# Minibinder side chains against a bacterial four-helix bundle

The site on this target, a bacterial four-helix bundle protein, posed a problem of mixed chemistry. Its helices displayed nonpolar side chains among lysines, an arginine and a glutamate, so a binder had to cover greasy surface while leaving nearby charges either solvated or paired.

Target sequence: MNNNQDTNKNKFDLEKRTTEFAKRVIRLCKALPRNPINDRLTGQCAGSAGSIGANYREANDALGKKDFLCRMRISRKEAKETMHWLELIEEANSNIKSRMQDIKQECLELKNILSAIIIKTEKKNNKQE

Starting minibinder, 74 residues: QAALDARGERGGWAALGAKVARLFTRLMARHRAAANGEEVNEEELKDEADANDPDIEEDERFLRPVHLRFLRAQ

Backbone model:
């Protein structure tokens, strides 16, 4: 079905970008062999990856700066944690190491973008120093 | 609908996030191109919202050292 709900389509829609990242993590997790190690790692990774966007969306509904920053810092924490799980998945599944580089790069970019938003928001509020 | 209107299509927090994501993605793309001895596709980096934003140059200038700091931490 062709859904043209908004052709103003900004490829920099960060809410959408975090959702798409979590979907990529889910697809990775579903492609891995089932064993006790992968079951644990994929559960952790999918959870933290989903939390990146969940907290970012919550931040966007913040009523004030302090609440916004609190949620943003949690979102960034989840991105850092997701990188950790991706590295462990890579170690446990060395045969897909080359396939994991793009998803790891996207995770890093999301973490850096979230960090940049936090830093800019902190600096904007200190403009009157 | 206030919550939906605030999600990156209007002012507020979502608009801030979309702007920073756009600018930072450009910095990362330019860095990768320079590292490969390549030119950046400037058409892809253009955004109509930036042309009308009086703070865009200042914000990009602010984010450049932030980007460099992250590169050194990698």
């Amino acid at each position: 079905m062709n859904n043209n709900q908004d052709t103003n389509k900004n490829k920099f829609d960060l809410e959408k970008r975090t959702t798409e990242f979590a979907k990529r993590v889910i697809r990775l997790c579903k492609a891995l062999p089932r064993n006790p190690i992968n079951d644990r790692l994929t559960g952790q990774c999918a959870g933290s990856a989903g939390s990146i966007g969940a907290n970012y969306r919550e931040a966007n509904d913040a009523l004030g700066k302090k609440d916004f920053l609190c949620r943003m810092r949690i979102s960034r924490k989840e991105a850092k944690e997701t990188m950790h799980w991706l590295e462990l998945i890579e170690e446990a599944n060395s045969n897909i190491k080359s396939r994991m580089q793009d998803i790891k790069q996207e995770c890093l970019e999301l973490k850096n973008i979230l960090s940049a938003i936090i830093i800019k928001t902190e600096k904007k509020n200190n403009k009157q120093e | 609908q206030a919550a939906l209107d605030a999600r990156g299509e209007r002012g507020g927090w979502a608009a801030l996030g979309a702007k920073v994501a756009r600018l930072f993605t450009r910095l990362m793309a330019r860095h990768r191109a320079a590292a490969n001895g390549e030119e950046v596709n400037e058409e892809e980096l253009k955004d109509e919202a930036d042309a009308n934003d009086p703070d865009i140059e200042e914000d990009e200038r602010f984010l450049r050292p932030v980007h460099l700091r992250f590169l050194r931490a990698q």

All structures and binding effects described here were predicted by computation, and none was measured. Each step applied one or two mutations to the running best and was compared with it. Mutations always refer to the binder.

## Helices 1 and 3 and the binder's tail

Step 1 made F62→I in helix 3, where the phenylalanine had rested against target I119, K120 and K123. The mutation was computed to be strongly unfavorable. The isoleucine reached only K123, and binder Q74 lost its contact with target L108. A shorter, branched side chain probably could not span the surface that the ring had covered.

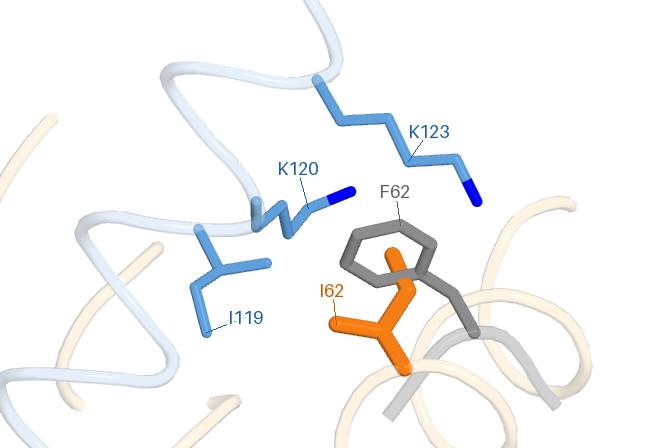
Binder F62→I beside target I119, K120 and K123, with the old side chain in gray, the new one in orange and target residues in blue. In every panel, a dashed line is a polar contact in that particular model; the text follows the consensus of the predictions, so the two can differ.

Step 2 combined W13→K with E58→D. The helix 1 tryptophan had lain against target N60, A62, K65 and F68 and hydrogen-bonded to the A62 backbone, while binder E58 had no lasting contact. The pair was predicted to be very harmful. The variant could not be placed reliably on the target. Loss of the broad indole ring was the likelier cause, although neither mutation was tested alone.

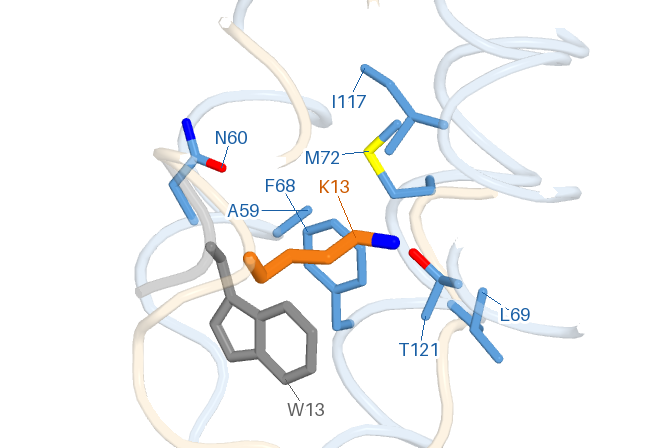
W13→K, with the variant superimposed on the earlier pose, near target N60, F68, I117 and T121.

In step 3, A21→K replaced a helix 1 alanine that had nestled against target L14 and I113. It was computed to be highly unfavorable, and no dependable binding arrangement emerged. A long, charged side chain plausibly fitted poorly where a methyl group had met nonpolar surface.

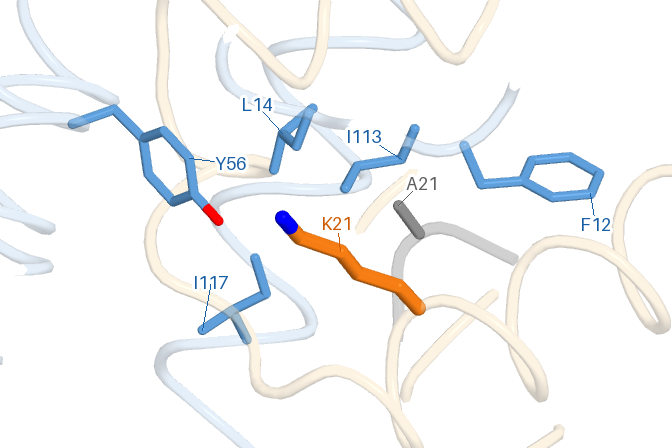
A21→K, overlaid on the earlier pose, among target F12, L14, Y56, I113 and I117.

Step 4 paired M28→R with F70→S. The methionine had leaned on target E109, and the phenylalanine on target N112 and S115. Together the mutations were predicted to be very harmful. The arginine formed a salt bridge with E109, but the serine only grazed target L108 and N112. The binder also moved, taking its A14 off target N60 and bringing its K19 near target K120. Lost ring packing and repulsion between the lysines may have outweighed the new charge pair.

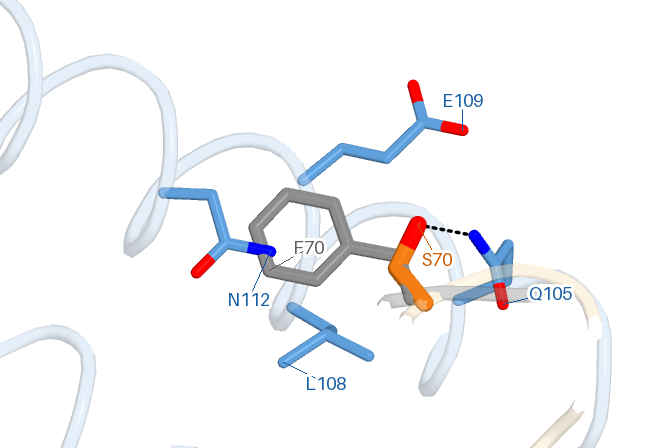
F70→S, with the old binder superimposed on the new pose, near target L108, E109 and N112.

Step 5 introduced G17→E and V66→A. The glycine had lightly touched target L14, Y56 and I117, and the valine had sat against target I119. This combination was computed to be strongly unfavorable, with no trustworthy placement of the binder. The glutamate may have crowded a close approach between helices, or the alanine may have given up useful packing.

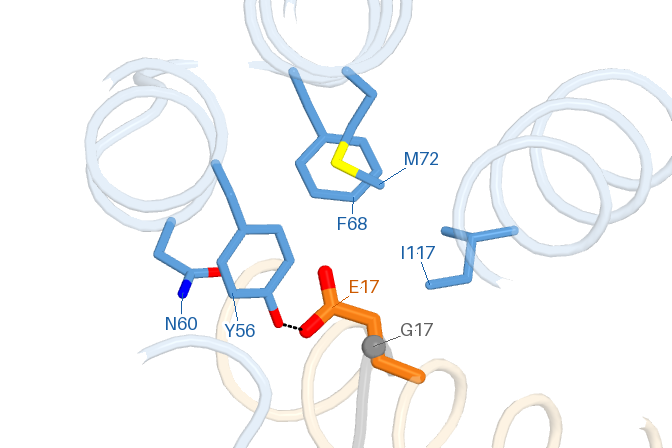
G17→E with target Y56, N60, F68, M72 and I117.

Step 6 made D47→L, at a loop position without a steady partner, and Q74→N, at the terminal residue that had touched target L108. The prediction was that these were very harmful. The binder's position became uncertain, and the known contacts did little to explain so large an effect.

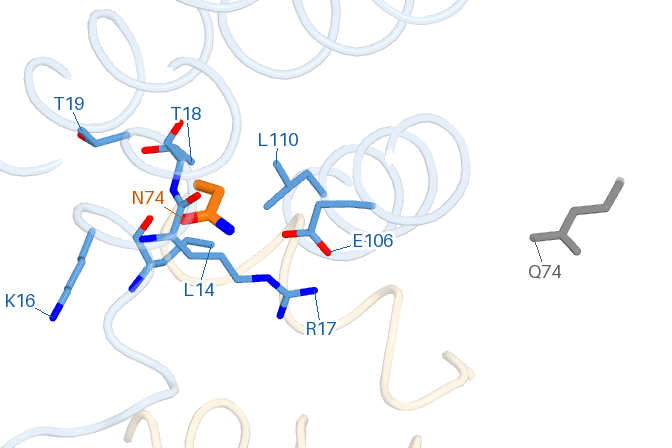
Q74→N, with the variant overlaid on the earlier pose, near target L14, R17, E106 and L110.

Step 7 brought together A21→W and V66→N, replacing the alanine beside target L14 and I113 and the valine on target I119. The result was computed to be highly unfavorable. The tryptophan contacted target L14, R17 and I113, while the asparagine found no stable partner. In a shifted pose, binder F24 left target A116, and binder W13 traded target N60 and the A62 hydrogen bond for G64, T121 and K124. Either added bulk at 21 or lost nonpolar contact at 66 could have been responsible.

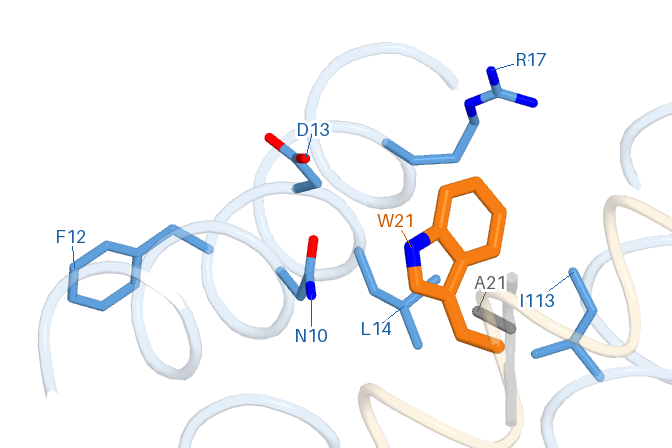
A21→W beside target F12, L14, R17 and I113.

## The loop around position 44 and the face of helix 1

In step 8, E44→D shortened a loop residue that had made no consistent contact with the target. The mutation was computed to be strongly favorable, and the variant became the running best. The aspartate just brushed target N10. The binder shifted, and its W13 gave up target N60 and the A62 hydrogen bond to lie against G64, T121 and K124. That repositioning may have helped, but it had also occurred in step 7, so the contacts did not fully explain the gain.

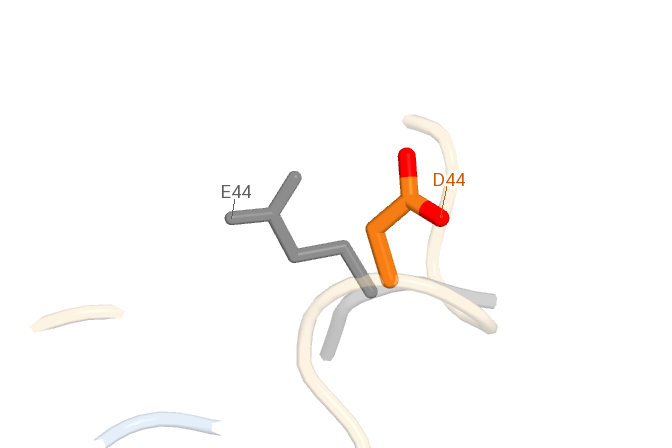
E44→D, with the old binder superimposed on the new pose and no target residue near enough to draw.

Step 9, now with D44 in place, added A21→E and R32→Y. The alanine had touched target L14, and the arginine had formed a salt bridge with target E109. The pair was predicted to be harmful. The glutamate met target F12 and I113, hydrogen-bonded to the D13 backbone and paired with R17, whereas the tyrosine only skimmed target Q105 and E109. Binder W13 slid back to its earlier seat. The new polar contacts apparently did not repay the lost salt bridge and altered pose.

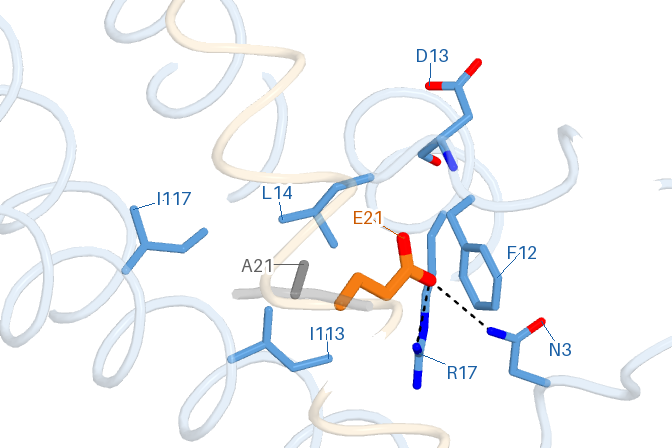
A21→E among target F12, D13, L14, R17 and I113.

Step 10 made L16→P and R22→K in helix 1, where the leucine had rested on target K120 and the arginine on target F12. These were computed to be strongly unfavorable. The proline touched target F68, and the lysine had no lasting contact. As the pose changed, binder W13 lost target T121 and K124, and binder A14 lost target N60. Proline lacks a backbone amide hydrogen and may have distorted the helix, though its effect was not isolated.

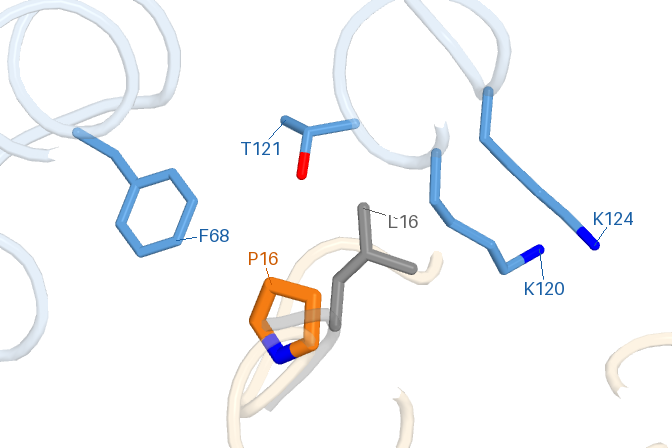
L16→P with target F68, K120, T121 and K124.

In step 11, F24→A replaced a ring that had covered target N112, I113 and A116. This single mutation was predicted to be very harmful. The alanine scarcely reached I113 and A116, although binder M28 picked up N112. A methyl group probably left the middle of the interface underfilled.

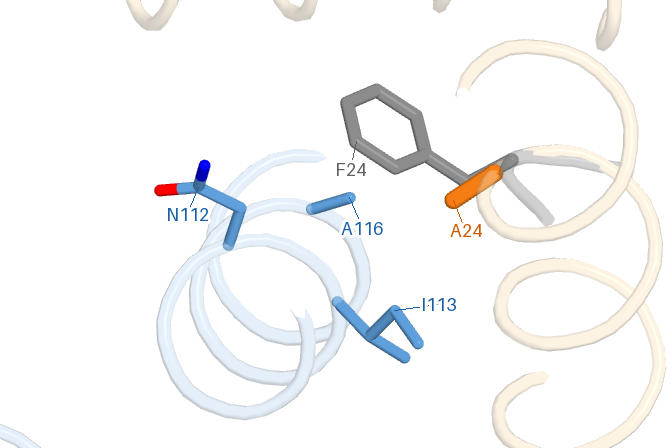
F24→A opposite target N112, I113 and A116.

## Loops at the rim

Step 12 reversed a charge with K46→E, at a loop position lacking any steady target contact. It was predicted to be harmless but no better, and was not kept. The glutamate only grazed target K9, presumably too loosely for the opposite charges to matter.

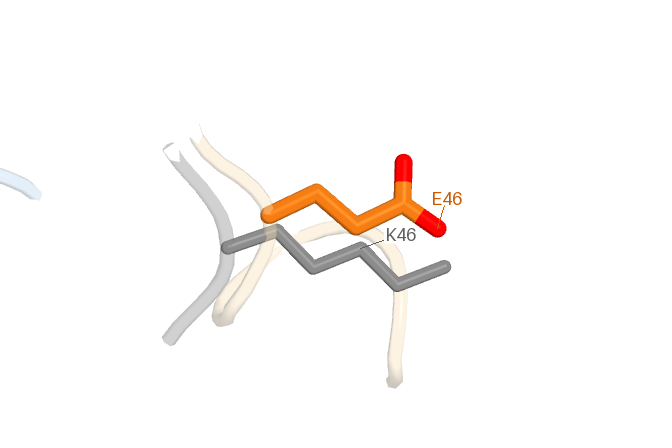
K46→E, with no target residue within drawing range.

Step 13 combined A2→W and R7→I near the binder's amino terminus. The alanine had no regular partner, and the arginine had brushed target E129. The computed effect was neutral, leaving the running best unchanged. Neither new side chain settled on the target, suggesting that the added nonpolar surface had nothing to cover.

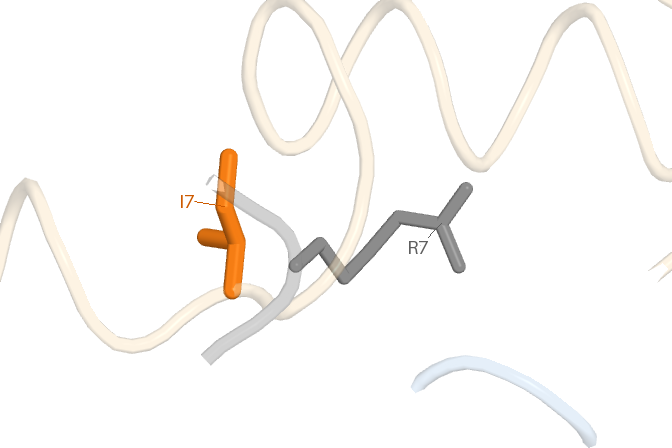
R7→I, with the old binder overlaid on the new pose and no target residue close enough to show.

## The helical face opposite target A116 and K120

Step 14 made D59→L and F62→R in helix 3. The aspartate had formed a salt bridge with target K120, and the phenylalanine had spanned target I119, K120 and K123. The pair was computed to be unfavorable. Both new residues made only glancing contact with K120, which now lay against binder L63 and no longer binder L16. Removing an acid and a ring while adding positive charge probably suited this lysine-rich patch poorly.

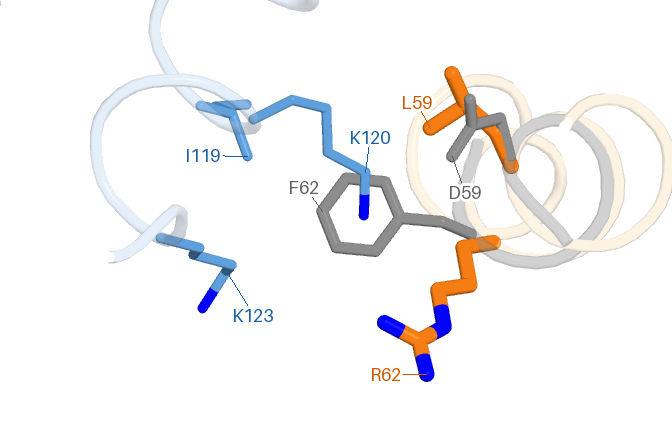
F62→R and D59→L beside target I119, K120 and K123.

Step 15 made F24→M and A29→I in helix 1. The phenylalanine had covered target N112, I113 and A116, while the alanine had no steady contact. Predicted to be helpful, both mutations joined D44 in the running best. The methionine retained A116, and the isoleucine reached target K11 and F12. Binder V66 gained target A116, while binder F70 lost target I119. Methionine may have filled space that alanine had left empty in step 11, with isoleucine extending the nonpolar interface, but their contributions were not separated.

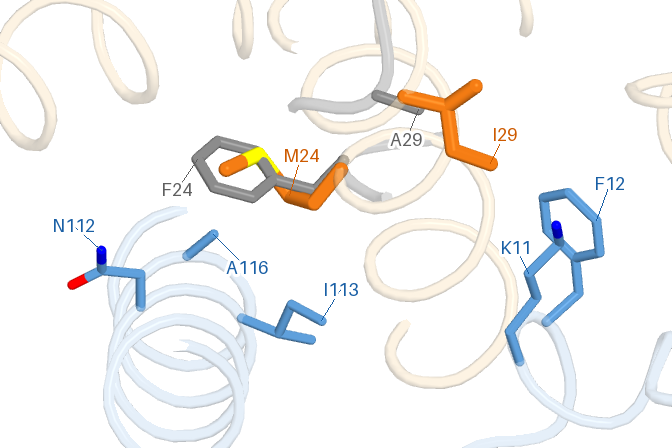
F24→M and A29→I with target K11, F12, N112, I113 and A116.

## The amino-terminal loop

In step 16, E9→T replaced a glutamate that had lightly touched target Q128. The mutation was computed to be neutral and was not carried forward. The threonine made no consistent contact, so the original touch had probably contributed little.

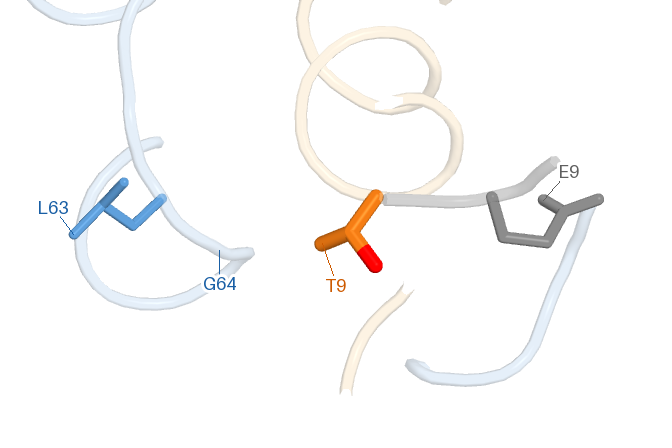
E9→T, with the old binder superimposed on the new pose, near target L63 and G64.

Step 17 tried R7→D on the arginine that had skimmed target E129. This charge reversal was predicted to be harmless, without a gain, and the running best stood. Like the isoleucine in step 13, the aspartate found no steady partner, suggesting a tolerant position.

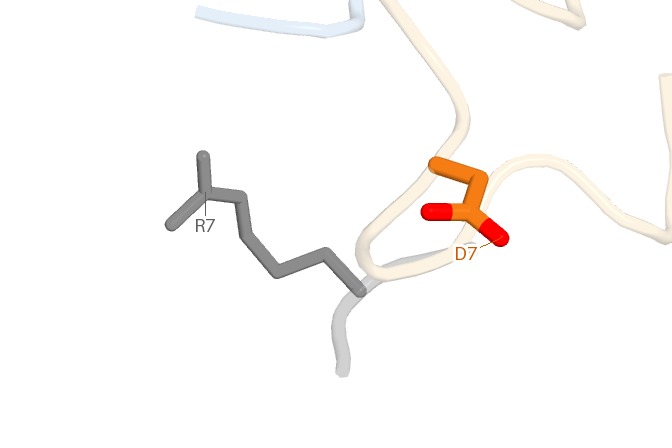
R7→D, with the old binder overlaid on the new pose and no target residue near enough to appear.

## The flanks of helices 1 and 3

Step 18 paired R26→L with M28→R. The arginine at 26 had just reached target F12, and the methionine had lain on target E109 and I113. The combination was computed to be unfavorable. The leucine had no stable contact, while the new arginine packed against E109 and formed a salt bridge with it but lost I113. The binder shifted, returning its W13 to target N60 and A62 and its A21 to target I113. As in step 4, a salt bridge from position 28 seemed insufficient to offset the accompanying changes.

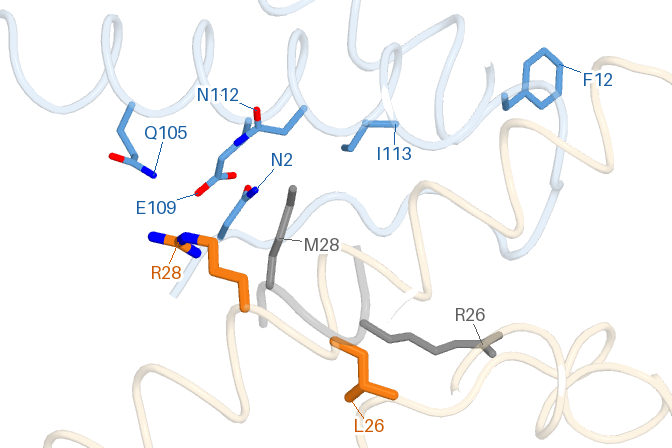
M28→R and R26→L near target F12, E109, N112 and I113.

In step 19, L63→M changed a helix 3 leucine that had grazed target A116. The mutation was predicted to be neutral and was not retained. The methionine lay along target K120, perhaps adding little because other binder residues already engaged that lysine.

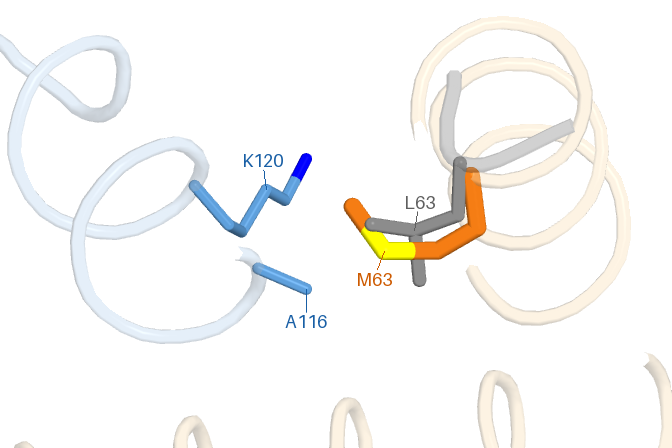
L63→M beside target A116 and K120.

## The whole interface

The overall best design was the step 15 variant, carrying F24→M, A29→I and E44→D. It was computed to be far more favorable than the start, and its interface was predicted with confidence.

Final sequence: QAALDARGERGGWAALGAKVARLMTRLMIRHRAAANGEEVNEEDLKDEADANDPDIEEDERFLRPVHLRFLRAQ

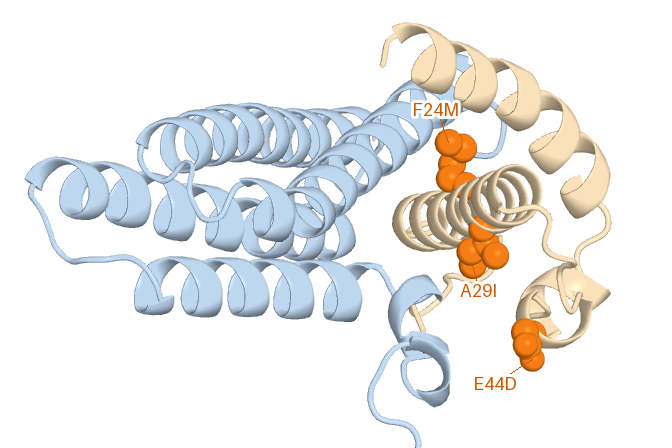
The final complex, with the target in pale blue, the binder in pale orange and the side chains changed by F24→M, A29→I and E44→D as orange spheres.

The predictions favored a largely nonpolar face on binder helix 1, with side chains sized to the surface opposite. At one end, the broad ring of binder W13 lay against target G64, K65, F68, T121 and K124. Binder L16 and V20 continued the packing over target K120, A116 and I117. Position 21 did best as a small alanine against target L14, whereas position 24 called for a substantial nonpolar side chain over target A116. Farther along, binder M28 covered target E109 and I113, and binder I29 met target K11 and F12. On helix 3, the favored design kept aromatic F62 against target I119, K120 and K123, with binder V66 on target A116 and I119 and binder F70 on target N112 and S115.

Polar contacts bordered this packing. Binder R32 paired with target E109, binder D59 paired with target K120, and binder T25 hydrogen-bonded to target R17. Aspartate was strongly preferred to glutamate at binder position 44, whose backbone hydrogen-bonded to target K9 in the final model. Binder positions 2, 7, 9, 46 and 63 tolerated the replacements tried.

The clearest things to avoid, according to the predictions, were alanine at 24, isoleucine at 62 and lysine at 21. Paired mutations argued less directly against proline at 16, charge at 13, 17 or 28, smaller or more polar residues at 66 and 70, and removal of either salt bridge.